# A nanobody against the helix and strand surface of TonB

The surface covered here is made up of a helix, the loop that follows it, and a neighbouring stretch of β-strand that runs toward the C-terminus. It belongs to the energy transducer TonB from Xanthocytophaga, and the sequence may represent just one domain of that protein. The binder is a nanobody of 120 residues.

Target sequence: MISSTQKEEYPIDTTAFTDSVAFCACFIEQIPEFPGGRWELAQYLHQNIRWPTTATDASGVVYIRFLVNTDGSISNIEVIKGIHPDFDAEAVRVVQHMPKWKPGKSYGEIIAQEYTLPIRFILSSNSPN

Starting nanobody: QVQLQESGGGLVQAGGSLRLSCAASGSTLSSYFVGWYRQAPGKEREQVAGITTDGSTYYADSVKGRFTISRDNDTVYLQMNSLKPEDTAVYYCAALPFELEDEITLRLYWGQGTQVTVSS

In silico complex, binder last:
């Protein structure tokens, strides 16, 4: 649970209808979402990933953090945990080319919000390299 | 475990056509994102075409208009028309199952490859 309302942007409005909303200083009504949801995000990644051929024996999870802006655009892309420079760079590239996301929402307002995307890479069966 | 097998490669004169097929042993490809890749000697492997589970397609600019990827329930095809000597390469089928877990998982399976040689 997030602490009290010390620096929330939501104005303190004392009208009776809004009192309960003003109480939740860090209330998140909606988290950012890829257009079409998690299934469409998976489809996008599967379709657009270019598997690095020079590091075919690497596997693991790349954690990409980025900001989803109020207009749905993506900025501040950062690999917070990577597995290999080539996979990390490819993860950054596919995030950079994503369509606009559905932004987060708090207290009825569209907000800019960070999103952390884990992408697991596994090379299976008879790799040519 | 999925094992992919390509077929349909061979020698063809420039301007000719070939049809490649990709099938999985003991399974279907209906739930897989499938791509065709190629690798010429001394070059990096490149994706030339891809098809999603719902039939949407992708083509590299170098083959657009000449190659057509398609699928039926069990098999993915690459129809290659108007072949050029620069299309000479080993062609690989690669498949990614759709996996919806806590993190999105990209599990890539490769085929053994089939040689396509286009003579002038």
């Amino acid at each position: 649970m997030i602490s009290s309302t010390q620096k929330e942007e939501y104005p303190i409005d004392t009208t009776a209808f809004t009192d309960s909303v003003a109480f939740c200083a860090c209330f998140i009504e909606q988290i950012p979402e890829f257009p079409g949801g998690r299934w469409e995000l998976a489809q996008y990644l599967h379709q657009n990933i270019r598997w690095p051929t020079t590091a075919t024996d690497a596997s693991g999870v790349v954690y990409i953090r980025f900001l989803v802006n109020t207009d749905g655009s993506i900025s501040n892309i950062e690999v917070i945990k990577g597995i290999h420079p080539d996979f990390d760079a490819e993860a950054v590239r596919v995030v950079q080319h994503m369509p606009k996301w559905k932004p987060g929402k708090s207290y009825g307002e569209i907000i800019a919000q960070e999103y952390t995307l884990p992408i697991r890479f596994i090379l299976s069966s008879n790799s040519p390299n | 475990q999925v094992q992919l097998q390509e077929s349909g490669g061979g020698l063809v004169q420039a301007g000719g056509s070939l049809r490649l097929s990709c099938a999985a042993s003991g399974s279907t490809l209906s739930s897989y994102f499938v791509g065709w890749y190629r690798q010429a000697p001394g070059k990096e492997r490149e994706q030339v075409a891809g098809i999603t589970t719902d039939g949407s397609t992708y083509y590299a600019d170098s083959v657009k208009g000449r190659f057509t990827i398609s699928r039926d329930n069990d098999t993915v095809y690459l129809q290659m028309n108007s072949l050029k000597p620069e299309d000479t390469a080993v062609y690989y089928c690669a498949a990614l199952p759709f996996e919806l877990e806590d993190e999105i998982t990209l599990r890539l399976y490769w085929g053994q490859g089939t040689q396509v040689t286009v003579s002038s």

All structures and effects on binding are predictions from modelled interfaces, and none has been measured. Residues are numbered sequentially along each chain, without an antibody numbering scheme. Each mutant is built on and compared with the reference, the best design up to that point. The first reference is the starting nanobody, which the model cannot place on the target with confidence.

## The CDR2 and CDR3 loops

With Thr52→Gln/Leu108→Tyr, in CDR2 and CDR3 respectively, predicted affinity falls. Both side chains grow, but neither the mutant nor the reference has a reliable pose, so contacts cannot explain the difference. The starting sequence remains the reference.

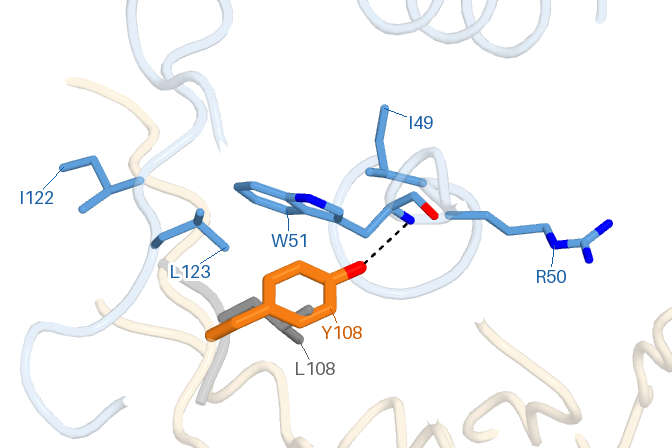
The binder's Leu108→Tyr swap near target Trp51, Ile122 and Leu123, with the old side chain in gray, the new one in orange and target residues in blue. Throughout, dashed lines are the polar contacts of just the one model drawn; the text follows the consensus of the predictions, so the two can differ.

Glu103→Ile, in CDR3, makes the nanobody more likely to bind, by the model. A defined pose now appears, with Ile103 resting against the target's Pro118 and Arg120. A glutamate might seem the natural partner for an arginine, but the proline ring and the arginine's aliphatic stem offer a nonpolar surface. Isoleucine probably covers it without the cost of burying a charge, and its branched side chain also suits an extended backbone. This mutant becomes the reference.

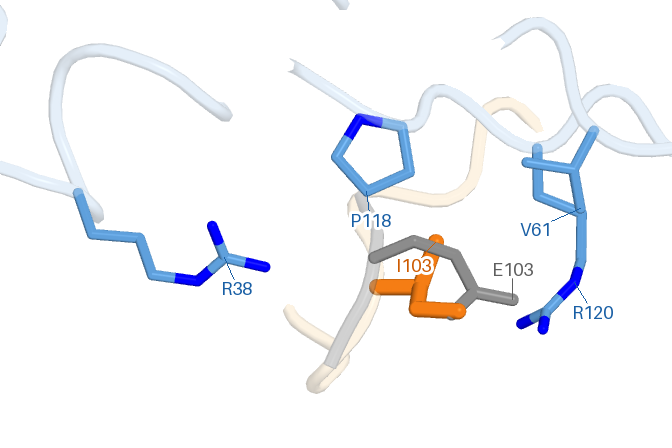
Glu103→Ile in the binder, shown with target Arg38, Val61, Pro118 and Arg120.

## CDR3 along the target's strand

Predicted affinity falls sharply for Leu106→Tyr/Arg107→Phe. In the reference, this part of CDR3 pairs with the target like an added β-strand, with the backbone of Leu106 hydrogen-bonded to that of target Arg120 and Ile122. Its side chain sits among target Leu45, His46, Ile49, Ile119 and Phe121, while the binder's Arg107 lies along Ile122 and Ser124. The mutant has no dependable pose. Tyrosine may be too large for the leucine's pocket, although either swap could be responsible.

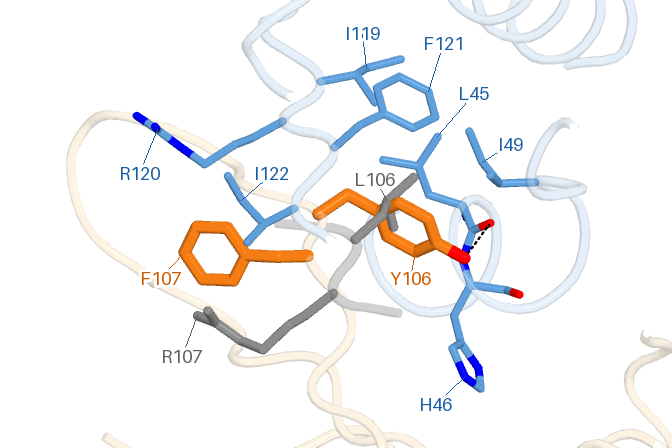
The binder's Leu106→Tyr/Arg107→Phe swaps, with target Leu45, His46, Ile49 and Ile119 through Ile122.

Leu108→Pro leaves the nanobody less likely to bind, by the model. Leu108 continues the strand pairing through backbone hydrogen bonds with target Ile122 and Ser124, and its side chain meets Trp51 and Leu123. Proline has no amide hydrogen to donate and fits poorly within a strand, which plausibly explains why the pose becomes uncertain.

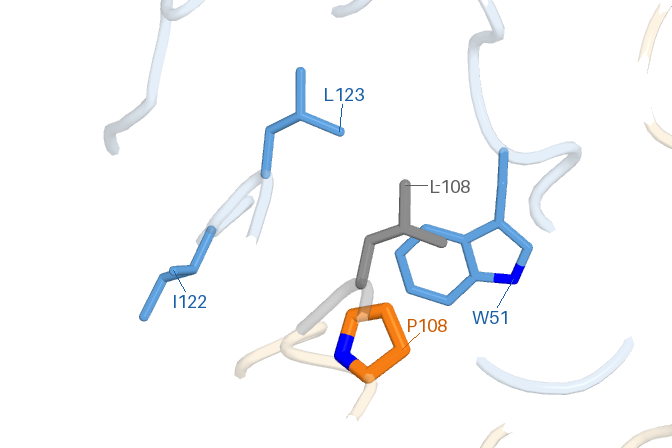
Leu108→Pro in the binder, beside target Trp51, Ile122 and Leu123.

Arg107→Glu on its own brings a large fall in predicted affinity. The arginine's contacts with target Ile122 and Ser124 give way to an unresolved pose. No salt bridge is seen for this arginine, so the contacts only partly explain the result. Its long stem may cover the strand better than glutamate can, or the reversed charge may be unfavorable here.

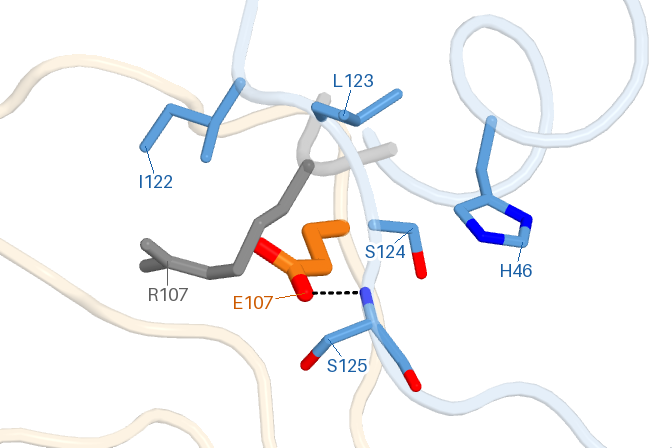
Arg107→Glu in the binder, with target His46 and Ile122 through Ser125.

## Contacts with the helix and the loop beyond it

The Thr53→Ser/Leu108→Tyr mutant is much less likely to bind, by the model. In the reference, CDR2's Thr53 touches target Gln47 and hydrogen-bonds to its backbone, while Leu108 lies against Trp51 and Leu123. Serine keeps the hydroxyl but loses a methyl group, and tyrosine adds bulk beside the paired strands. The model no longer settles on a pose, and the effects of the swaps cannot be separated.

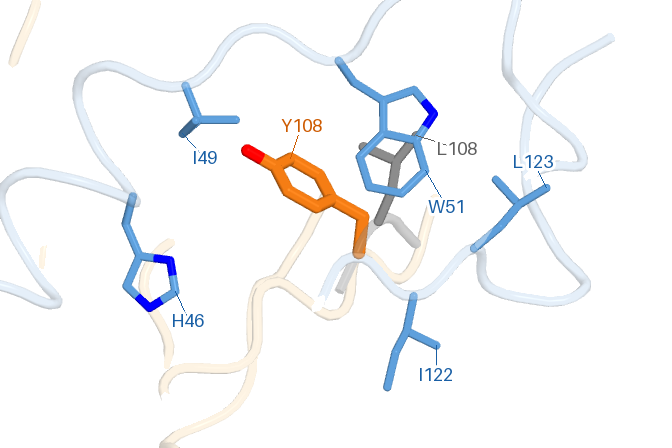
The binder's Leu108→Tyr swap, with target His46, Ile49, Trp51, Ile122 and Leu123.

For Tyr58→Gln/Leu106→Gln, predicted affinity drops steeply. CDR2's Tyr58 had lain against target Arg50 and Thr53, with a hydrogen bond to the backbone of Trp51, and Leu106 had filled the pocket between helix and strand. The mutant cannot be placed reliably. A polar amide in that largely hydrophobic pocket is a likely cost, though losing the aromatic ring at 58 may matter too.

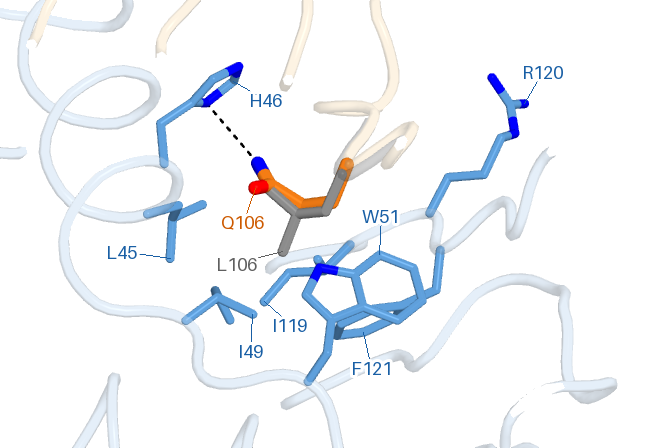
Leu106→Gln in the binder, among target Leu45, His46, Ile49, Trp51 and Ile119 through Phe121.

Phe98→Val/Asp102→Tyr, both in CDR3, makes binding far less likely in the model. Phe98 spreads across the target helix at Trp39, Ala42, Gln43 and His46, and the backbone of Asp102 hydrogen-bonds to target Arg38. After the swaps, no trustworthy pose remains. Valine may be too short to span that surface, or tyrosine may disturb the turn around 102. The reference still carries only Glu103→Ile.

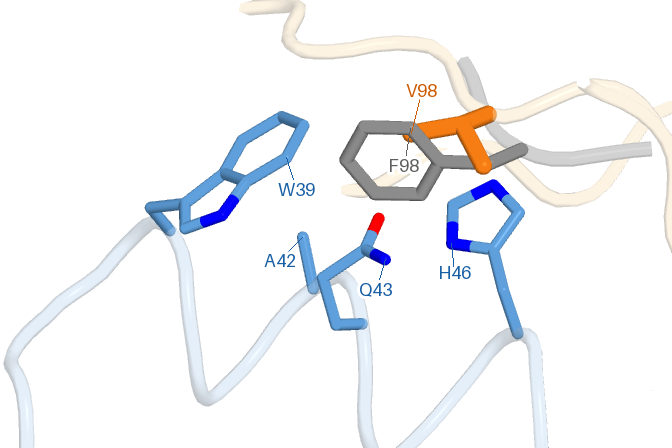
Phe98→Val in the binder, facing target Trp39, Ala42, Gln43 and His46.

Predicted affinity rises greatly with Phe33→Val/Tyr58→Phe. In CDR1, Phe33 had touched target Trp51, whereas Val33 sits against His46 and Gln47. Phe58 keeps the contact with target Arg50 but gives up Thr53 and, lacking a hydroxyl, the hydrogen bond to Trp51.

Elsewhere, the binder's Thr53 gains hydrogen bonds to Gln47 through both backbone and side chain. The backbone of Leu96 now bonds to target His46, while Thr105 and Leu106 lose their contacts with that histidine. The smaller residue at 33 may let the nanobody settle differently against the helix, but neither swap is tested alone. Both are carried into the new reference.

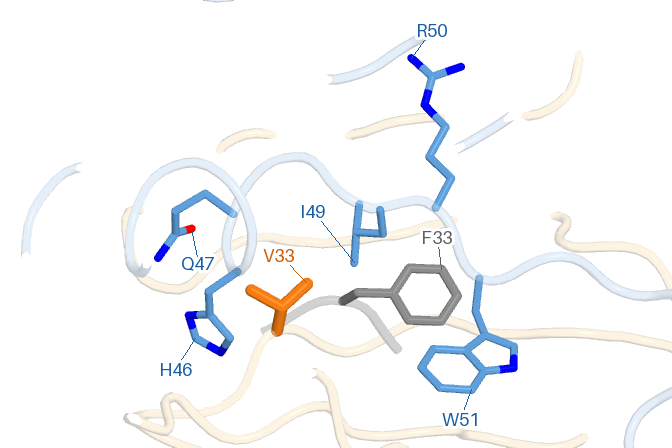
Phe33→Val in the binder, with target His46, Gln47, Ile49, Arg50 and Trp51.

## Around the rim of the interface

Tyr32→Ser/Tyr109→Ile lowers predicted affinity. CDR1's Tyr32 only grazes target His46, and serine has no persistent contact. In CDR3, Tyr109 rests on target Ser124, which isoleucine hardly reaches. The binder's Leu96 gains a contact with Trp51, but Val33 leaves Gln47, Thr53 loses its backbone hydrogen bond to Gln47, and Phe58 leaves Arg50. These tyrosines may therefore help position the loops more than their own modest contacts suggest.

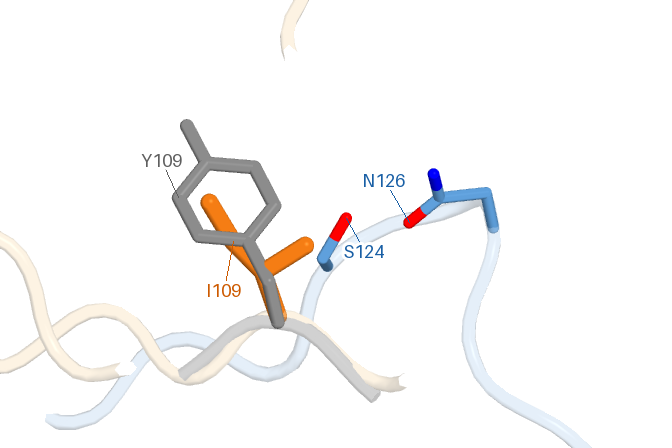
Tyr109→Ile in the binder, near target Ser124 and Asn126.

By the model, Phe58→Asp/Phe98→Met is less likely to bind than the reference. Met98 reproduces the phenylalanine's contacts with target Trp39, Ala42, Gln43 and His46, including the hydrogen bond from its backbone to His46. Asp58, despite its complementary charge, forms no lasting contact with target Arg50. The visible loss is thus at 58, suggesting that this arginine is better met by a flat ring than by a short acid.

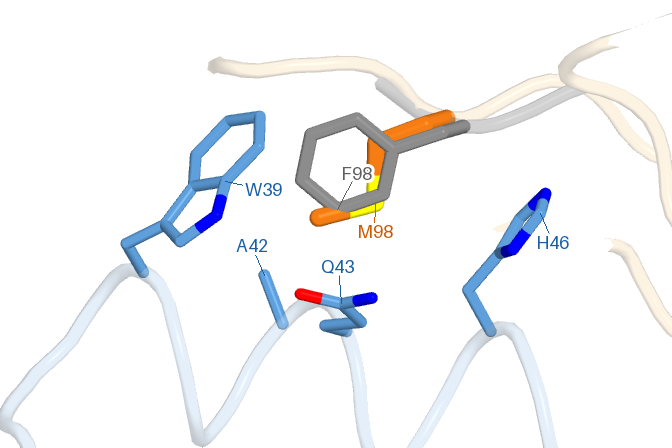
Phe98→Met in the binder, against target Trp39, Ala42, Gln43 and His46.

Arg107→Glu, now made on the reference carrying Val33 and Phe58, sends predicted affinity far down. The arginine had again lain along target Ile122 and Ser124, and the pose again becomes unreliable without it. The improvement elsewhere apparently cannot compensate for glutamate here.

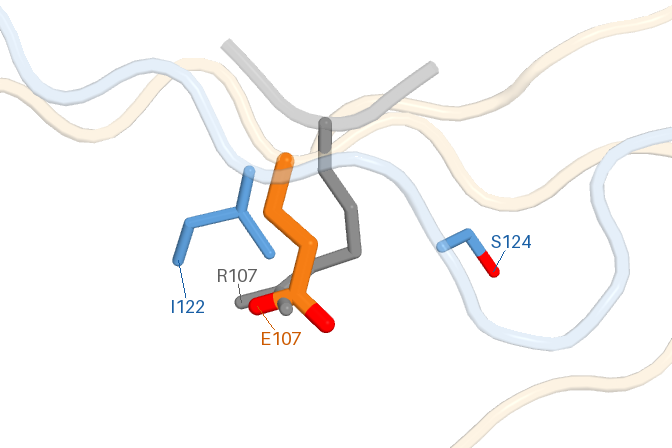
The binder's Arg107→Glu swap beside target Ile122 and Ser124.

With Asp54→Arg in CDR2, predicted affinity is essentially unchanged. The aspartate has no sustained contact with the target, and the arginine only brushes Glu40 and Gln47. The binder's Thr52 gains a hydrogen bond to Gln47, without evident benefit. Position 54 seems exposed enough to tolerate either charge, and the reference keeps its aspartate.

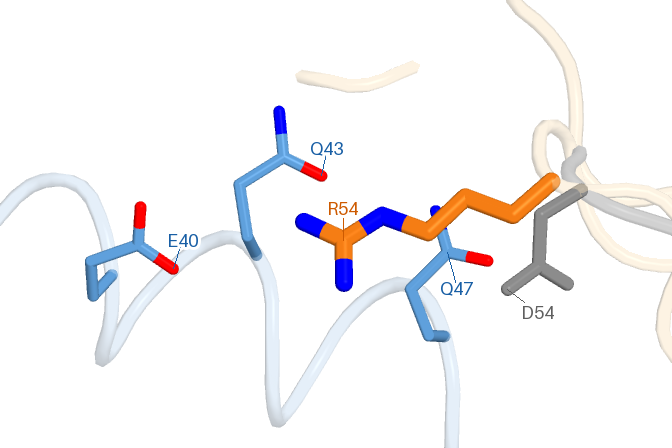
Asp54→Arg in the binder, with target Glu40, Gln43 and Gln47.

## The loops on either side of the target helix

Pro97→Arg/Phe98→Met, in CDR3, makes the nanobody much more likely to bind, by the model. The new side chains themselves add little contact. Arg97 only skims target His46, Met98 keeps Trp39, Ala42 and His46 but drops Gln43, and the backbone hydrogen bonds from both positions to His46 disappear.

The gains lie elsewhere in the loop, where Leu96 reaches target Trp51, Leu100 meets Arg38 and Ile103 extends to Val61. Meanwhile, Glu101 loses a salt bridge with target Arg120, and Leu106 loses contact with Ile119 and Phe121. Removing the proline may free CDR3 to seat its hydrophobic side chains better. Met98 appeared earlier without such a gain, but alongside Asp58, so the credit cannot be assigned to Arg97 alone. The pair joins the reference.

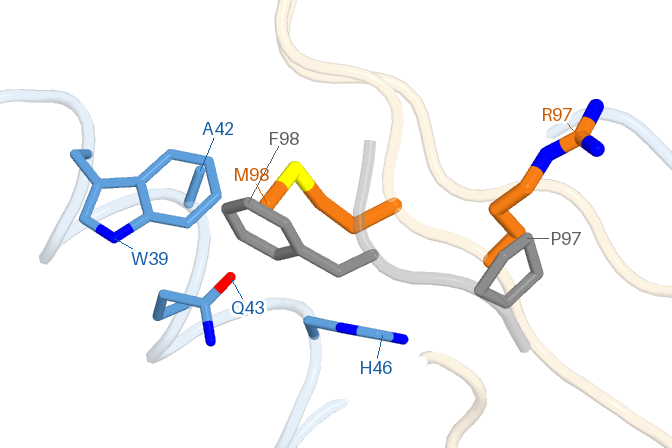
The binder's Pro97→Arg/Phe98→Met swaps, with target Trp39, Ala42, Gln43 and His46.

A large fall in predicted affinity follows Thr53→Asn/Leu108→Tyr. Asn53 loses the threonine's hydrogen bonds to target Gln47 and only lightly touches Gln43, His46 and Gln47. Tyr108 preserves the strand pairing and the contact with Trp51 but loses Leu123. In the binder's framework, Trp110 gains a contact with Trp51 and Arg45 loses its backbone hydrogen bond to target Thr53, while CDR3's Leu96 leaves Trp51. Every mutant containing Tyr108 fares worse, but each also changes a CDR2 threonine, so the cause stays unresolved.

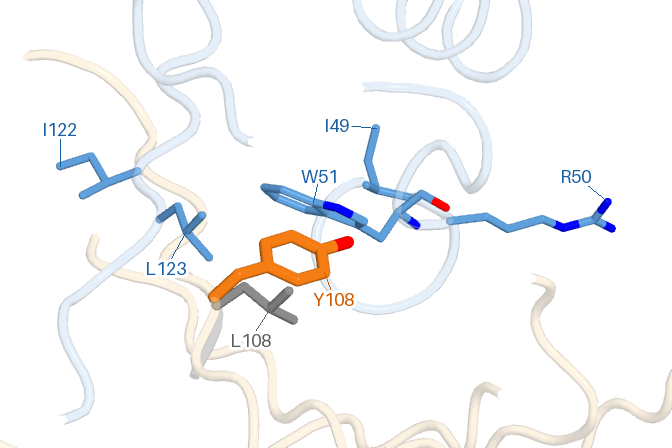
Leu108→Tyr in the binder, with target Ile49, Arg50, Trp51, Ile122 and Leu123.

## What the target favors

The best design overall carries Phe33→Val/Tyr58→Phe/Pro97→Arg/Phe98→Met/Glu103→Ile. It has a confidently modelled interface, and its predicted affinity is far above that of the starting nanobody.

Final nanobody: QVQLQESGGGLVQAGGSLRLSCAASGSTLSSYVVGWYRQAPGKEREQVAGITTDGSTFYADSVKGRFTISRDNDTVYLQMNSLKPEDTAVYYCAALRMELEDIITLRLYWGQGTQVTVSS

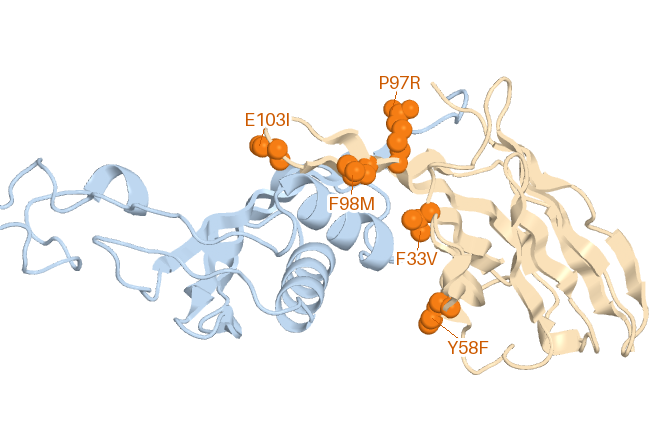
The whole final complex, with the target in pale blue, the binder in pale orange and the side chains that differ from the start as orange spheres.

The predictions favor a CDR3 that pairs with the target's strand, through the backbones of binder residues 104, 106 and 108 and target Arg120, Ile122 and Ser124. Aliphatic side chains line this stretch. Ile103 covers target Val61 and Pro118 through Arg120, Ile104 meets Leu41, Ala42 and Leu45, Leu106 sits by Leu45, His46 and Ile49, and Leu108 contacts Trp51 and Leu123. Between the leucines, Arg107 is favored along target Ile122 and Ser124.

Against the helix and its loop, the model prefers valine at binder position 33 together with phenylalanine at 58, the latter on target Arg50. It also favors threonine at 53 for hydrogen bonding to Gln47, and arginine at 97 together with methionine at 98, which lies across Trp39, Ala42 and His46. Position 54 accepts either charge.

The clearest things to avoid, each shown by a single swap, are glutamate at 103 or 107 and proline at 108. Paired swaps also argue, less firmly, against a polar or bulky residue at 106, tyrosine at 108, a short side chain at 98, and the loss of Thr53 or of the aromatic rings at 32, 58 and 109.